Side-chain recognition between an antibody Fv and a RelE/ParE family toxin

The target was a type II toxin-antitoxin system RelE/ParE family toxin from Actinomycetota.

Target sequence: MTQELRVHSDARREFNDAIDYYERESPGLGLLFTDEVDAGFARIRKHPGAAPQVAKDVRKLVLAKFPYNLIYETREDSLRILAVAHQRKRPYYWRGRR

Starting Fv, numbered sequentially along its heavy (H:) and light (L:) chains: VH: QVQLQQSGADLVRPGASVKLSCTASGFFQLNLDFHWVKQRPEQGLEWIGRINIDRGEIKYAPKFQDKATLTADTSSNTAYLQLSSLTSEDTAVYYCGRPGASGSWGQGTTLTVSS VL: DIVMTQSQKLMSTSVGDRVSITCKASQIVEGAVAWYQQKPGQSPKPLIYLASIRATGVPDRFTGSGSGTDFTLTINNVQSDDLADYFCLQMYNPSYTFGAGTKLELK

Modelled complex:
């Protein structure tokens, strides 16, 4: 029914680093960030083509409450999260993760 | 939705060790921390600790630091709670879980320590 | 350890009532409080996290409020299905700690 969603190891690291950062800023804020990313992944699985393209077969979902983007690649039968990218990162820094 | 499936009930002798498991399935890469909770009727709910399944980073409640050992197997999305030197005080229901809007708790594992 | 105190161990109510269950932290926990519902023989079910955010699938008659040290779970229009134990949890500082619980029952 839904496509399998896989997360690149560097995207996992970025996710964990962001959680640690927000938890240091305020206890519980890391949990809120996690919920926002989880909701983003659910939206990607449900509507993989809804977010704007940023490269061939790569799309960017902008998170509403945090300065992060979810960068994902669409494939025939699967989805890959390439980055949990802070908006201040250089554009396309995740290119080598394809 | 993440679903957490815990290992079955166990009956063990005092002094032994036991290893309880908790396996996550479903939409999973987003739940990196597994929490463990002990429940006894007269003592309520007690937080044992947490483990980050990807990094293996662990925090224990001080009360459980010498009783519990948390481990994980990332390839099977499974967290483990090992309890050592069992006594009647370890008789309880043990839950694994994750807080938050999409959080969930496993069904619980009843551990009985009896001679 | 941060102590979470639920001063009311038992509350009697009627269907349709509004009830408020309180939880007080022994120090400031900055809104890092969750609420759980537990019925006999069942695992805890999340209701509220970060003091005021409803968990997925929780009816809007459950609301959470408070910050700092004083937290409240409010149930509007109590239903018979709401009869359960209710626990607060602080997630501000490990070791995380639960309140002792408040049992809600019918008069």
């Amino acid at each position: 029914m839904t496509q399998e969603l896989r997360v690149h190891s560097d995207a996992r690291r970025e996710f964990n680093d962001a959680i640690d950062y927000y938890e240091r800023e305020s206890p519980g804020l890391g949990l809120l960030f996690t919920d926002e990313v989880d909701a983003g992944f659910a939206r990607i699985r449900k509507h993989p083509g809804a977010a704007p393209q940023v490269a061939k077969d790569v799309r960017k979902l902008v998170l509403a409450k945090f300065p992060y983007n979810l960068i994902y690649e669409t494939r025939e039968d699967s989805l890959r999260i390439l980055a949990v990218a802070h908006q201040r990162k250089r554009p396309y820094y995740w290119r080598g993760r394809r | 939705q993440v679903q957490l499936q815990q290992s079955g009930a166990d009956l063990v002798r005092p002094g032994a060790s036991v290893k309880l498991s908790c396996t996550a399935s479903g939409f999973f890469q987003l739940n990196l921390d597994f929490h463990w909770v002990k429940q006894r009727p007269e003592q309520g709910l007690e937080w044992i600790g947490r483990i980050n399944i990807d990094r293996g980073e662990i925090k224990y409640a001080p009360k459980f630091q010498d009783k519990a050992t948390l481990t994980a197997d990332t390839s099977s999305n499974t967290a483990y709670l090992q309890l050592s030197s069992l006594t009647s005080e370890d008789t309880a229901v043990y839950y694994c879980g994750r807080p938050g809007a999409s959080g969930s708790w496993g069904q619980g594992t009843t551990l009985t320590v009896s001679s | 350890d941060i102590v979470m105190t639920q001063s009311q161990k038992l509350m009697s109510t009627s269907v349709g009532d509004r009830v408020s269950i309180t939880c007080k932290a022994s120090q400031i926990v900055e809104g890092a409080v969750a609420w759980y519902q537990q019925k006999p023989g069942q695992s805890p079910k999340p209701l509220i996290y970060l003091a005021s955010i409803r968990a997925t699938g929780v009816p809007d008659r459950f609301t959470g409020s408070g910050s700092g040290t004083d937290f409240t779970l409010t149930i509007n229009n109590v239903q018979s299905d709401d009869l359960a134990d209710y626990f607060c949890l602080q997630m501000y500082n490990p070791s995380y700690t639960f309140g002792a619980g408040t049992k809600l029952e019918l008069k």

No experiments underlie the structures and binding outcomes described here; all are computed predictions.

The first variant carried H:Q29S in CDR-H1, where glutamine had grazed the target's R12 (target residues take no prefix). For binding to the target, the substitution was predicted to be beneficial, and it was kept. The serine formed a hydrogen bond to D38, suggesting that its short side chain placed a donor well for this helical carboxylate.

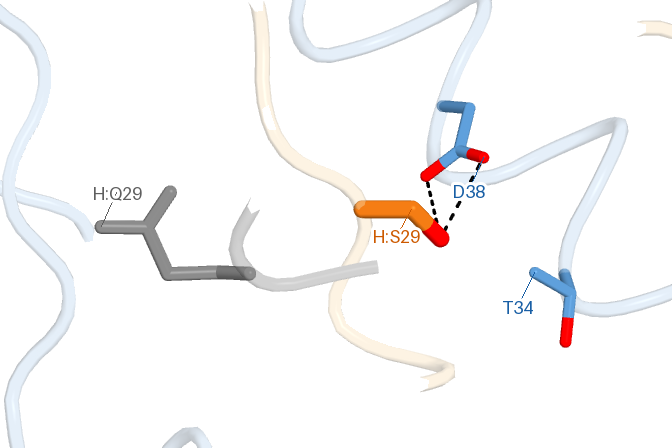
H:Q29S near T34 and D38, with the old side chain in gray (overlaid on the new pose), the new one in orange and target residues in blue. Only one of the repeated predictions is pictured each time, with dashes for its possible hydrogen bonds; the text goes by what most predictions agree on, which may be fewer bonds.

L:L50V in CDR-L2 was paired with L:Y92D in CDR-L3. The leucine had rested against G28, L31 and L32, and the tyrosine against P27. This form was predicted to perform worse than the best design so far. No reliable binding geometry emerged. Both substitutions withdrew nonpolar surface from a largely hydrophobic patch, so either could have been responsible.

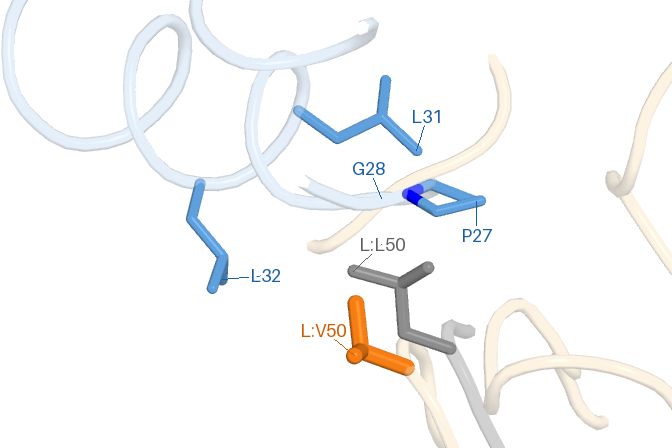
L:L50V beside P27, G28, L31 and L32.

H:L30Y replaced a CDR-H1 leucine nestled among V7, R12, F15 and F41. The variant was expected to bind less avidly than the best design so far. Tyrosine met F15, T34 and D38 and hydrogen-bonded to D38, but the pose shifted and H:N31 left T34. The rigid ring apparently fitted the leucine's site poorly, and a new hydrogen bond did not compensate.

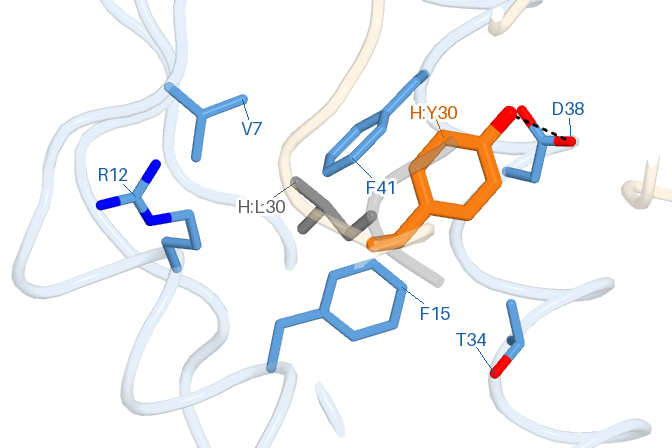
H:L30Y among V7, R12, F15, T34, D38 and F41.

The next variant combined L:Y49H in the framework with L:I53M in CDR-L2. The tyrosine had contacted L31 and D35, hydrogen-bonding to the latter, while the isoleucine only brushed L32. As far as binding went, the pair was predicted to be detrimental. Both new residues settled against L32, H:S102 gained a backbone hydrogen bond to D35, and L:M91 reached L31. These gains may not have replaced the tyrosine's combination of ring packing and hydrogen bonding.

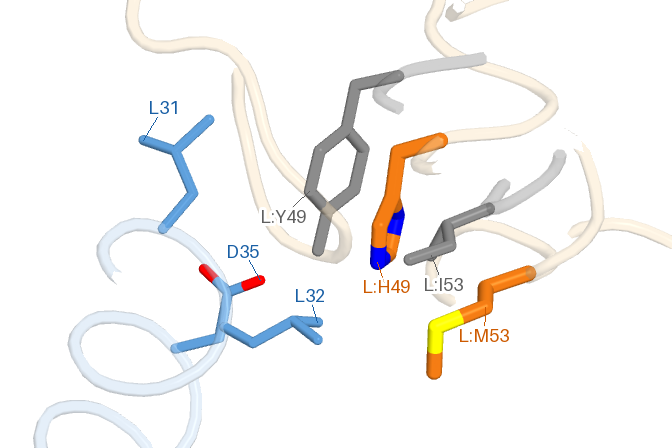
L:Y49H and L:I53M with L31, L32 and D35.

L:E30V altered a CDR-L1 glutamate at the edge of P27, and L:L50S removed the leucine covering G28, L31 and L32. The combination was computed to be detrimental to binding. The complex could not be placed with confidence. A small polar serine would cover the target's leucines poorly, although the valine's share was not separated.

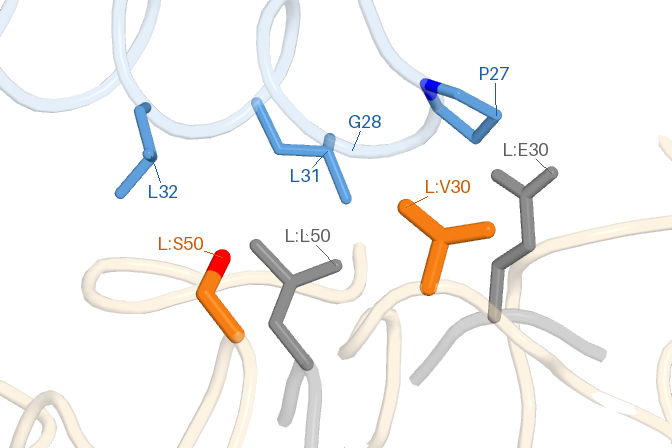
L:L50S and L:E30V near P27, G28, L31 and L32.

L:E30G removed the same glutamate and its slight contact with P27, while L:M91L changed a CDR-L3 residue with no consistent partner. This form was modelled as performing on a par with the best design so far, and was not retained. Glycine made no lasting contact, the leucine skimmed P27 and L31, and L:Y49 gained contact with L32. The glutamate thus seemed dispensable, which pointed toward L:L50S as the cause of the preceding loss.

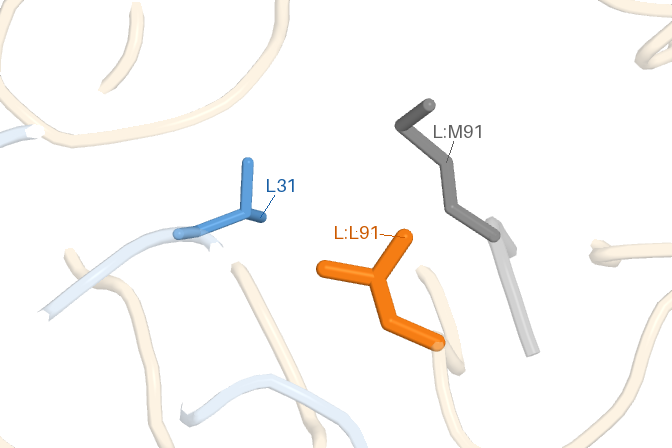
L:M91L beside L31.

H:R55T in CDR-H2 came with H:A101Y in CDR-H3. The arginine had lain against N16 and formed a salt bridge with D20; the alanine had contacted D35 and bonded to it through the backbone. The variant was expected to bind far less avidly than the best design so far. It yielded no dependable pose. Threonine could not supply the salt bridge, and a bulky ring might have crowded the helix, but neither effect was isolated.

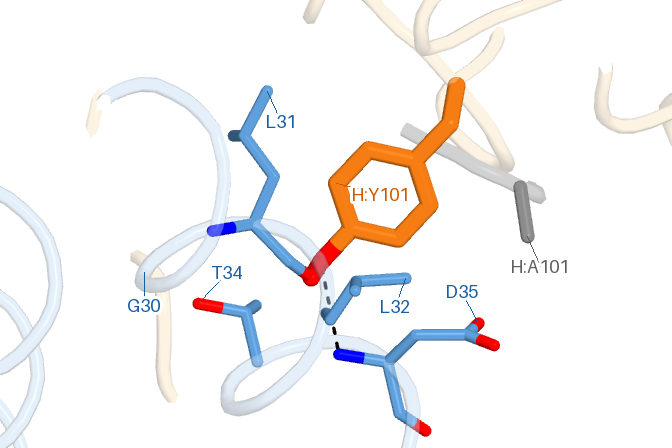
H:A101Y near G30, L31, L32, T34 and D35.

H:S29T changed the serine bonded to D38, and H:G100P replaced a CDR-H3 glycine lightly touching L31 and D35. Together they were predicted to be detrimental. Threonine merely grazed R12, and although proline lay against L31, H:A101 lost its backbone bond to D35. Threonine's branching and proline's restricted backbone may each have disturbed a bond to an aspartate.

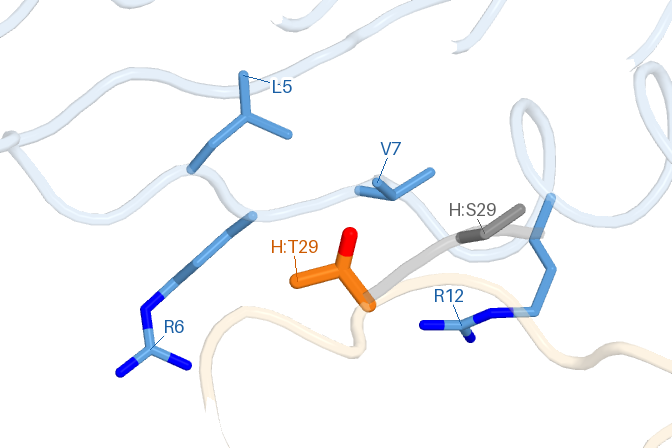
H:S29T near L5, R6, V7 and R12, with the earlier binder overlaid on the new pose.

H:E57L in CDR-H2 was combined with H:P99L in CDR-H3. The glutamate had no persistent contact, though it had been close to D20 in the starting design, and the proline rested on L31. For binding, the pair was predicted to be highly beneficial, and both were carried forward. H:L57 remained unengaged, H:L99 still met L31, and H:D54 lost a hydrogen bond to N16. These contacts did not explain the gain. Less negative charge near D20 or a more adaptable CDR-H3 might have contributed.

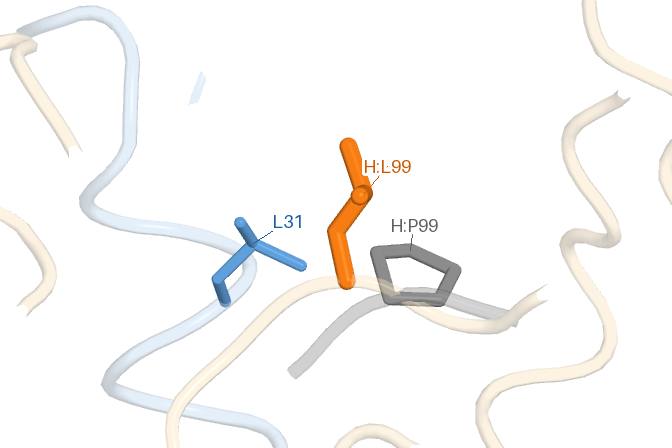
H:P99L beside L31.

H:L30V shortened the leucine among V7, R12, F15 and F41, while L:L50G stripped away the side chain against G28 and L32. This form was predicted to perform far worse than the best design so far. Its position on the target was uncertain. Hydrophobic packing had probably been weakened at two separate sites at once.

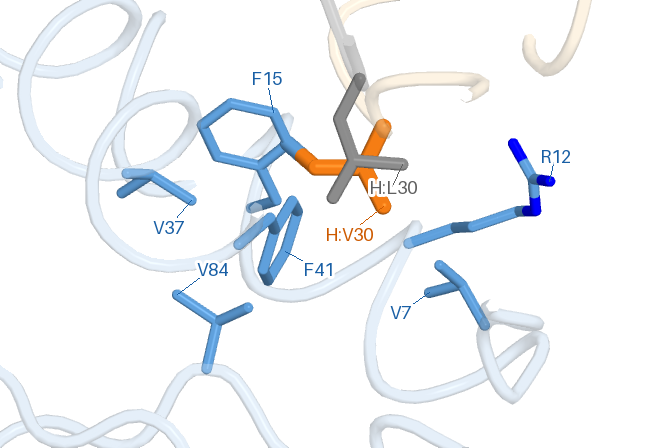
H:L30V with V7, R12, F15, V37, F41 and V84.

H:L30M changed the same heavy-chain leucine, still set among V7, R12, F15 and F41, and L:I53L altered the isoleucine bordering L32. The variant was expected to bind more avidly than the best design so far, and it took that place. Methionine lay against F15 and F41 and made a backbone hydrogen bond to D38, although H:N31 loosened from T34 and H:L99 from L31. L:L53 remained peripheral. A flexible, sulfur-containing chain plausibly suited the aromatic rings, but the methionine was not tested alone.

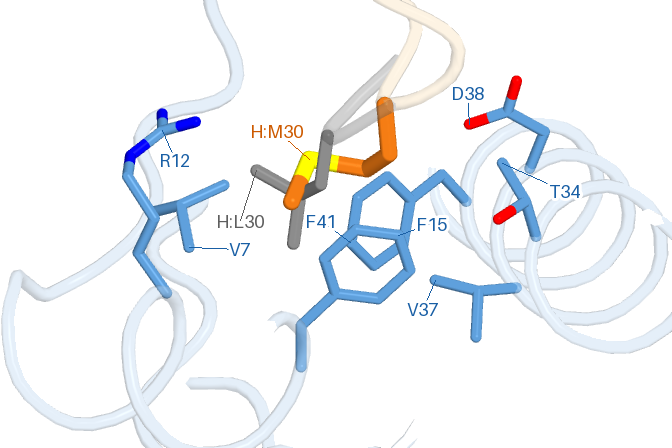
H:L30M among V7, R12, F15, T34, V37, D38 and F41.

H:N31M replaced a CDR-H1 asparagine in light contact with L31, T34 and D38. As far as binding went, it was predicted to be severely detrimental. Methionine pressed against T34, H:N52 and H:D54 bonded to N16, and H:R55 reached D17. However, H:F28 left L5 and V7, and H:S29 lost its bond to D38. The asparagine may have mattered chiefly by holding its loop in shape.

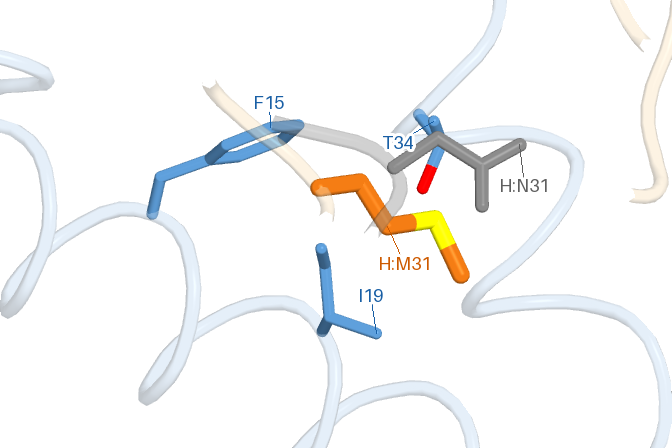
H:N31M near F15, I19 and T34, with the earlier binder overlaid on the new pose.

H:S102T changed a CDR-H3 serine that had no regular contact with the target. The substitution was computed to be neutral for binding and was not adopted. Threonine also stayed clear, so the added methyl group presumably had little to meet.

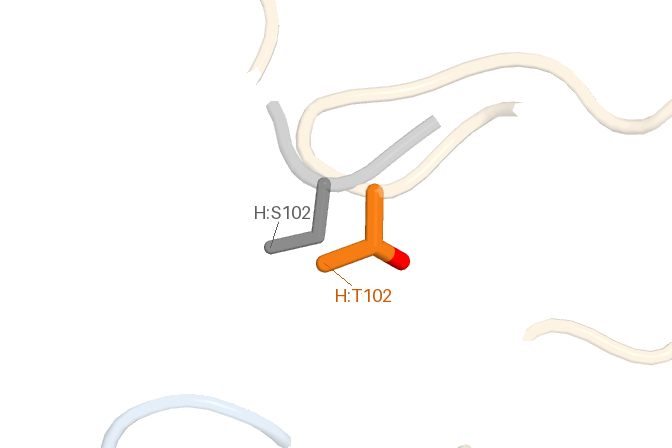
H:S102T, with no target residue near enough to be drawn.

H:F28L and H:L32I both lay in CDR-H1, where the phenylalanine had spanned L5, V7 and F41 and the leucine had brushed R12. This form was predicted to perform much worse than the best design so far. Neither new residue held a contact, and the hydrogen bonds from L:E30 to S26 and L:Y49 to D35 disappeared. H:R98 gained a salt bridge to D38, L:Y49 met L32 and L:M91 met L31, evidently without making up the deficit. Loss of the broad aromatic ring was the likelier cause, though isoleucine could also have distorted the loop.

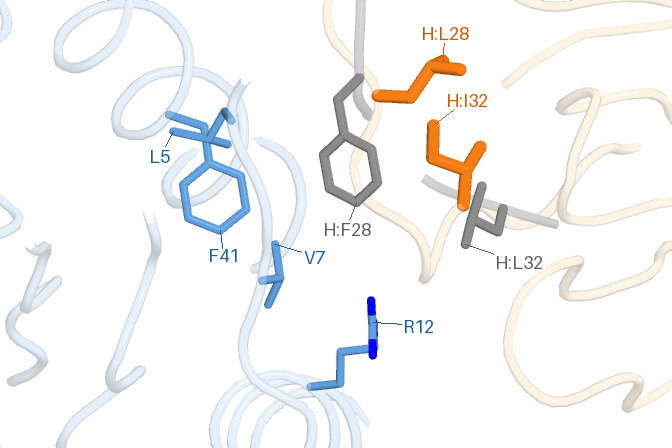
H:F28L and H:L32I with L5, V7, R12 and F41.

H:A101K replaced the alanine that touched D35 and bonded to it through the backbone, while L:E30D shortened the glutamate, by then hydrogen-bonded to S26. The variant was expected to bind about as well as the best design so far, and was set aside. Lysine preserved both interactions with D35 without adding a salt bridge, and aspartate only skimmed S26. The bond to D35, being made by the backbone, apparently tolerated a longer side chain.

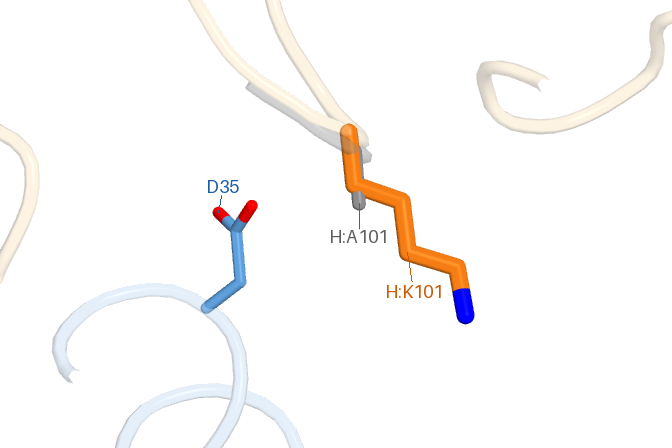
H:A101K beside D35.

H:A101T then changed that alanine at D35 alone. It was predicted to be neutral for binding and was likewise not kept. Threonine hydrogen-bonded to D35, L:Y49 met L31 and L:L53 met L32, while the bonds from L:E30 to S26 and L:Y49 to D35 were lost. Gains and losses seemed to balance.

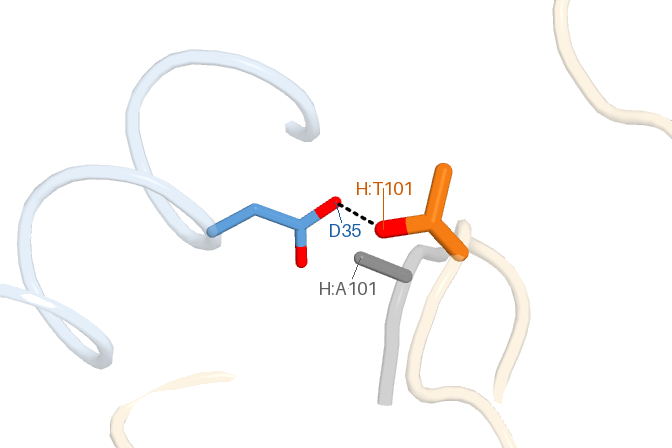
H:A101T beside D35.

H:S29R replaced the serine bonded to D38, and H:L32E the leucine at the fringe of R12. The pair was computed to be strongly detrimental to binding. No credible pose was obtained. Each new charge was opposite to that of a nearby target residue, but the long, charged side chains may not have fitted this closely engaged loop.

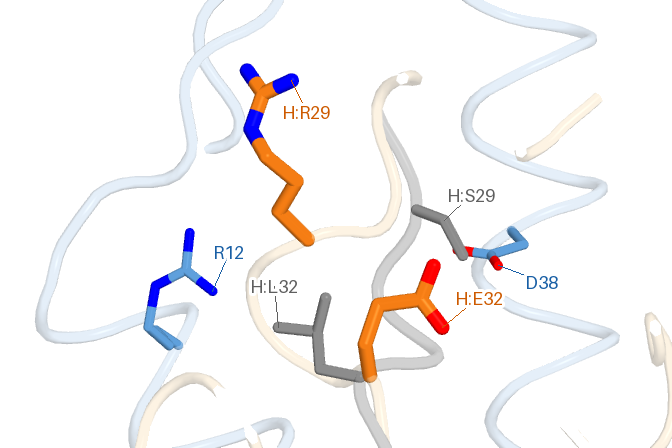
H:S29R and H:L32E near R12 and D38, with the variant overlaid on the earlier pose.

H:N31V changed the asparagine bordering L31, T34 and D38, and L:Y49N removed the tyrosine that lay against D35 and bonded to it. This form was predicted to perform far worse than the best design so far. Valine found no stable partner, and the new asparagine only grazed L31. H:F27 reached T2 and R45 and H:M30 reached V7, but H:F28 left V7, and both H:S29 and H:M30 lost their bonds to D38. The resemblance to H:N31M suggested a rearranged CDR-H1, perhaps compounded by the missing tyrosine.

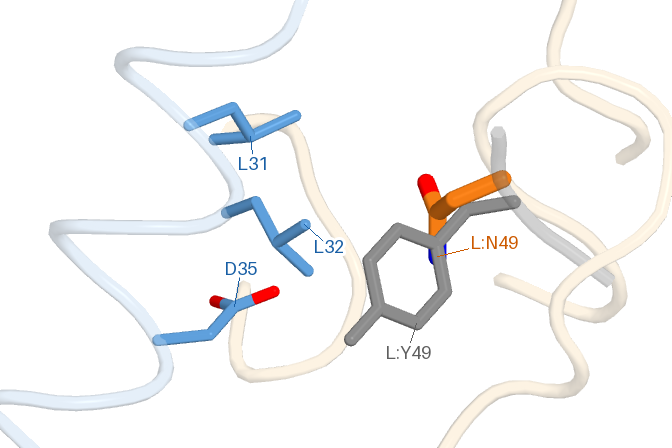
L:Y49N with L31, L32 and D35.

The best design overall carried H:Q29S, H:L30M, H:E57L, H:P99L and L:I53L. It had a confidently modelled interface and was predicted to bind far better than the starting Fv.

Final sequence: VH: QVQLQQSGADLVRPGASVKLSCTASGFFSMNLDFHWVKQRPEQGLEWIGRINIDRGLIKYAPKFQDKATLTADTSSNTAYLQLSSLTSEDTAVYYCGRLGASGSWGQGTTLTVSS VL: DIVMTQSQKLMSTSVGDRVSITCKASQIVEGAVAWYQQKPGQSPKPLIYLASLRATGVPDRFTGSGSGTDFTLTINNVQSDDLADYFCLQMYNPSYTFGAGTKLELK

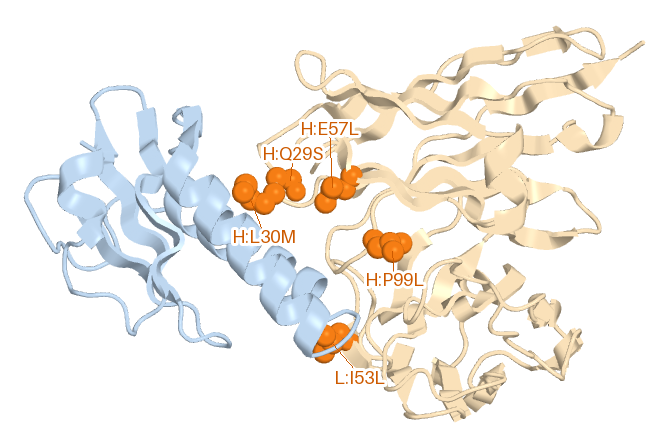
The final complex, with the target in pale blue, the binder in pale orange and side chains differing from the start as orange spheres.

The predictions favored hydrophobic cover at two sites on this toxin. One took an aromatic H:F28 against L5, V7 and F41 and a flexible, nonpolar H:M30 against F15 and F41. The other took L:L50 against G28 and L32 and L:Y92 against P27. The target's aspartates called for well-placed partners: the small H:S29 and the H:M30 backbone for D38, the H:A101 backbone and L:Y49 for D35, and the positive H:R55 for D20. Leucines at H:57 and H:99 were favored as a pair, while H:101, H:102 and L:30 accepted some variation.

The predictions disfavored tyrosine at H:30 and methionine in place of H:N31. On the less certain evidence of paired substitutions, they also argued against shrinking H:F28, H:R55, L:Y49 or L:L50, enlarging H:S29, or putting proline at H:100. New contacts elsewhere generally did not repay a disturbed CDR-H1.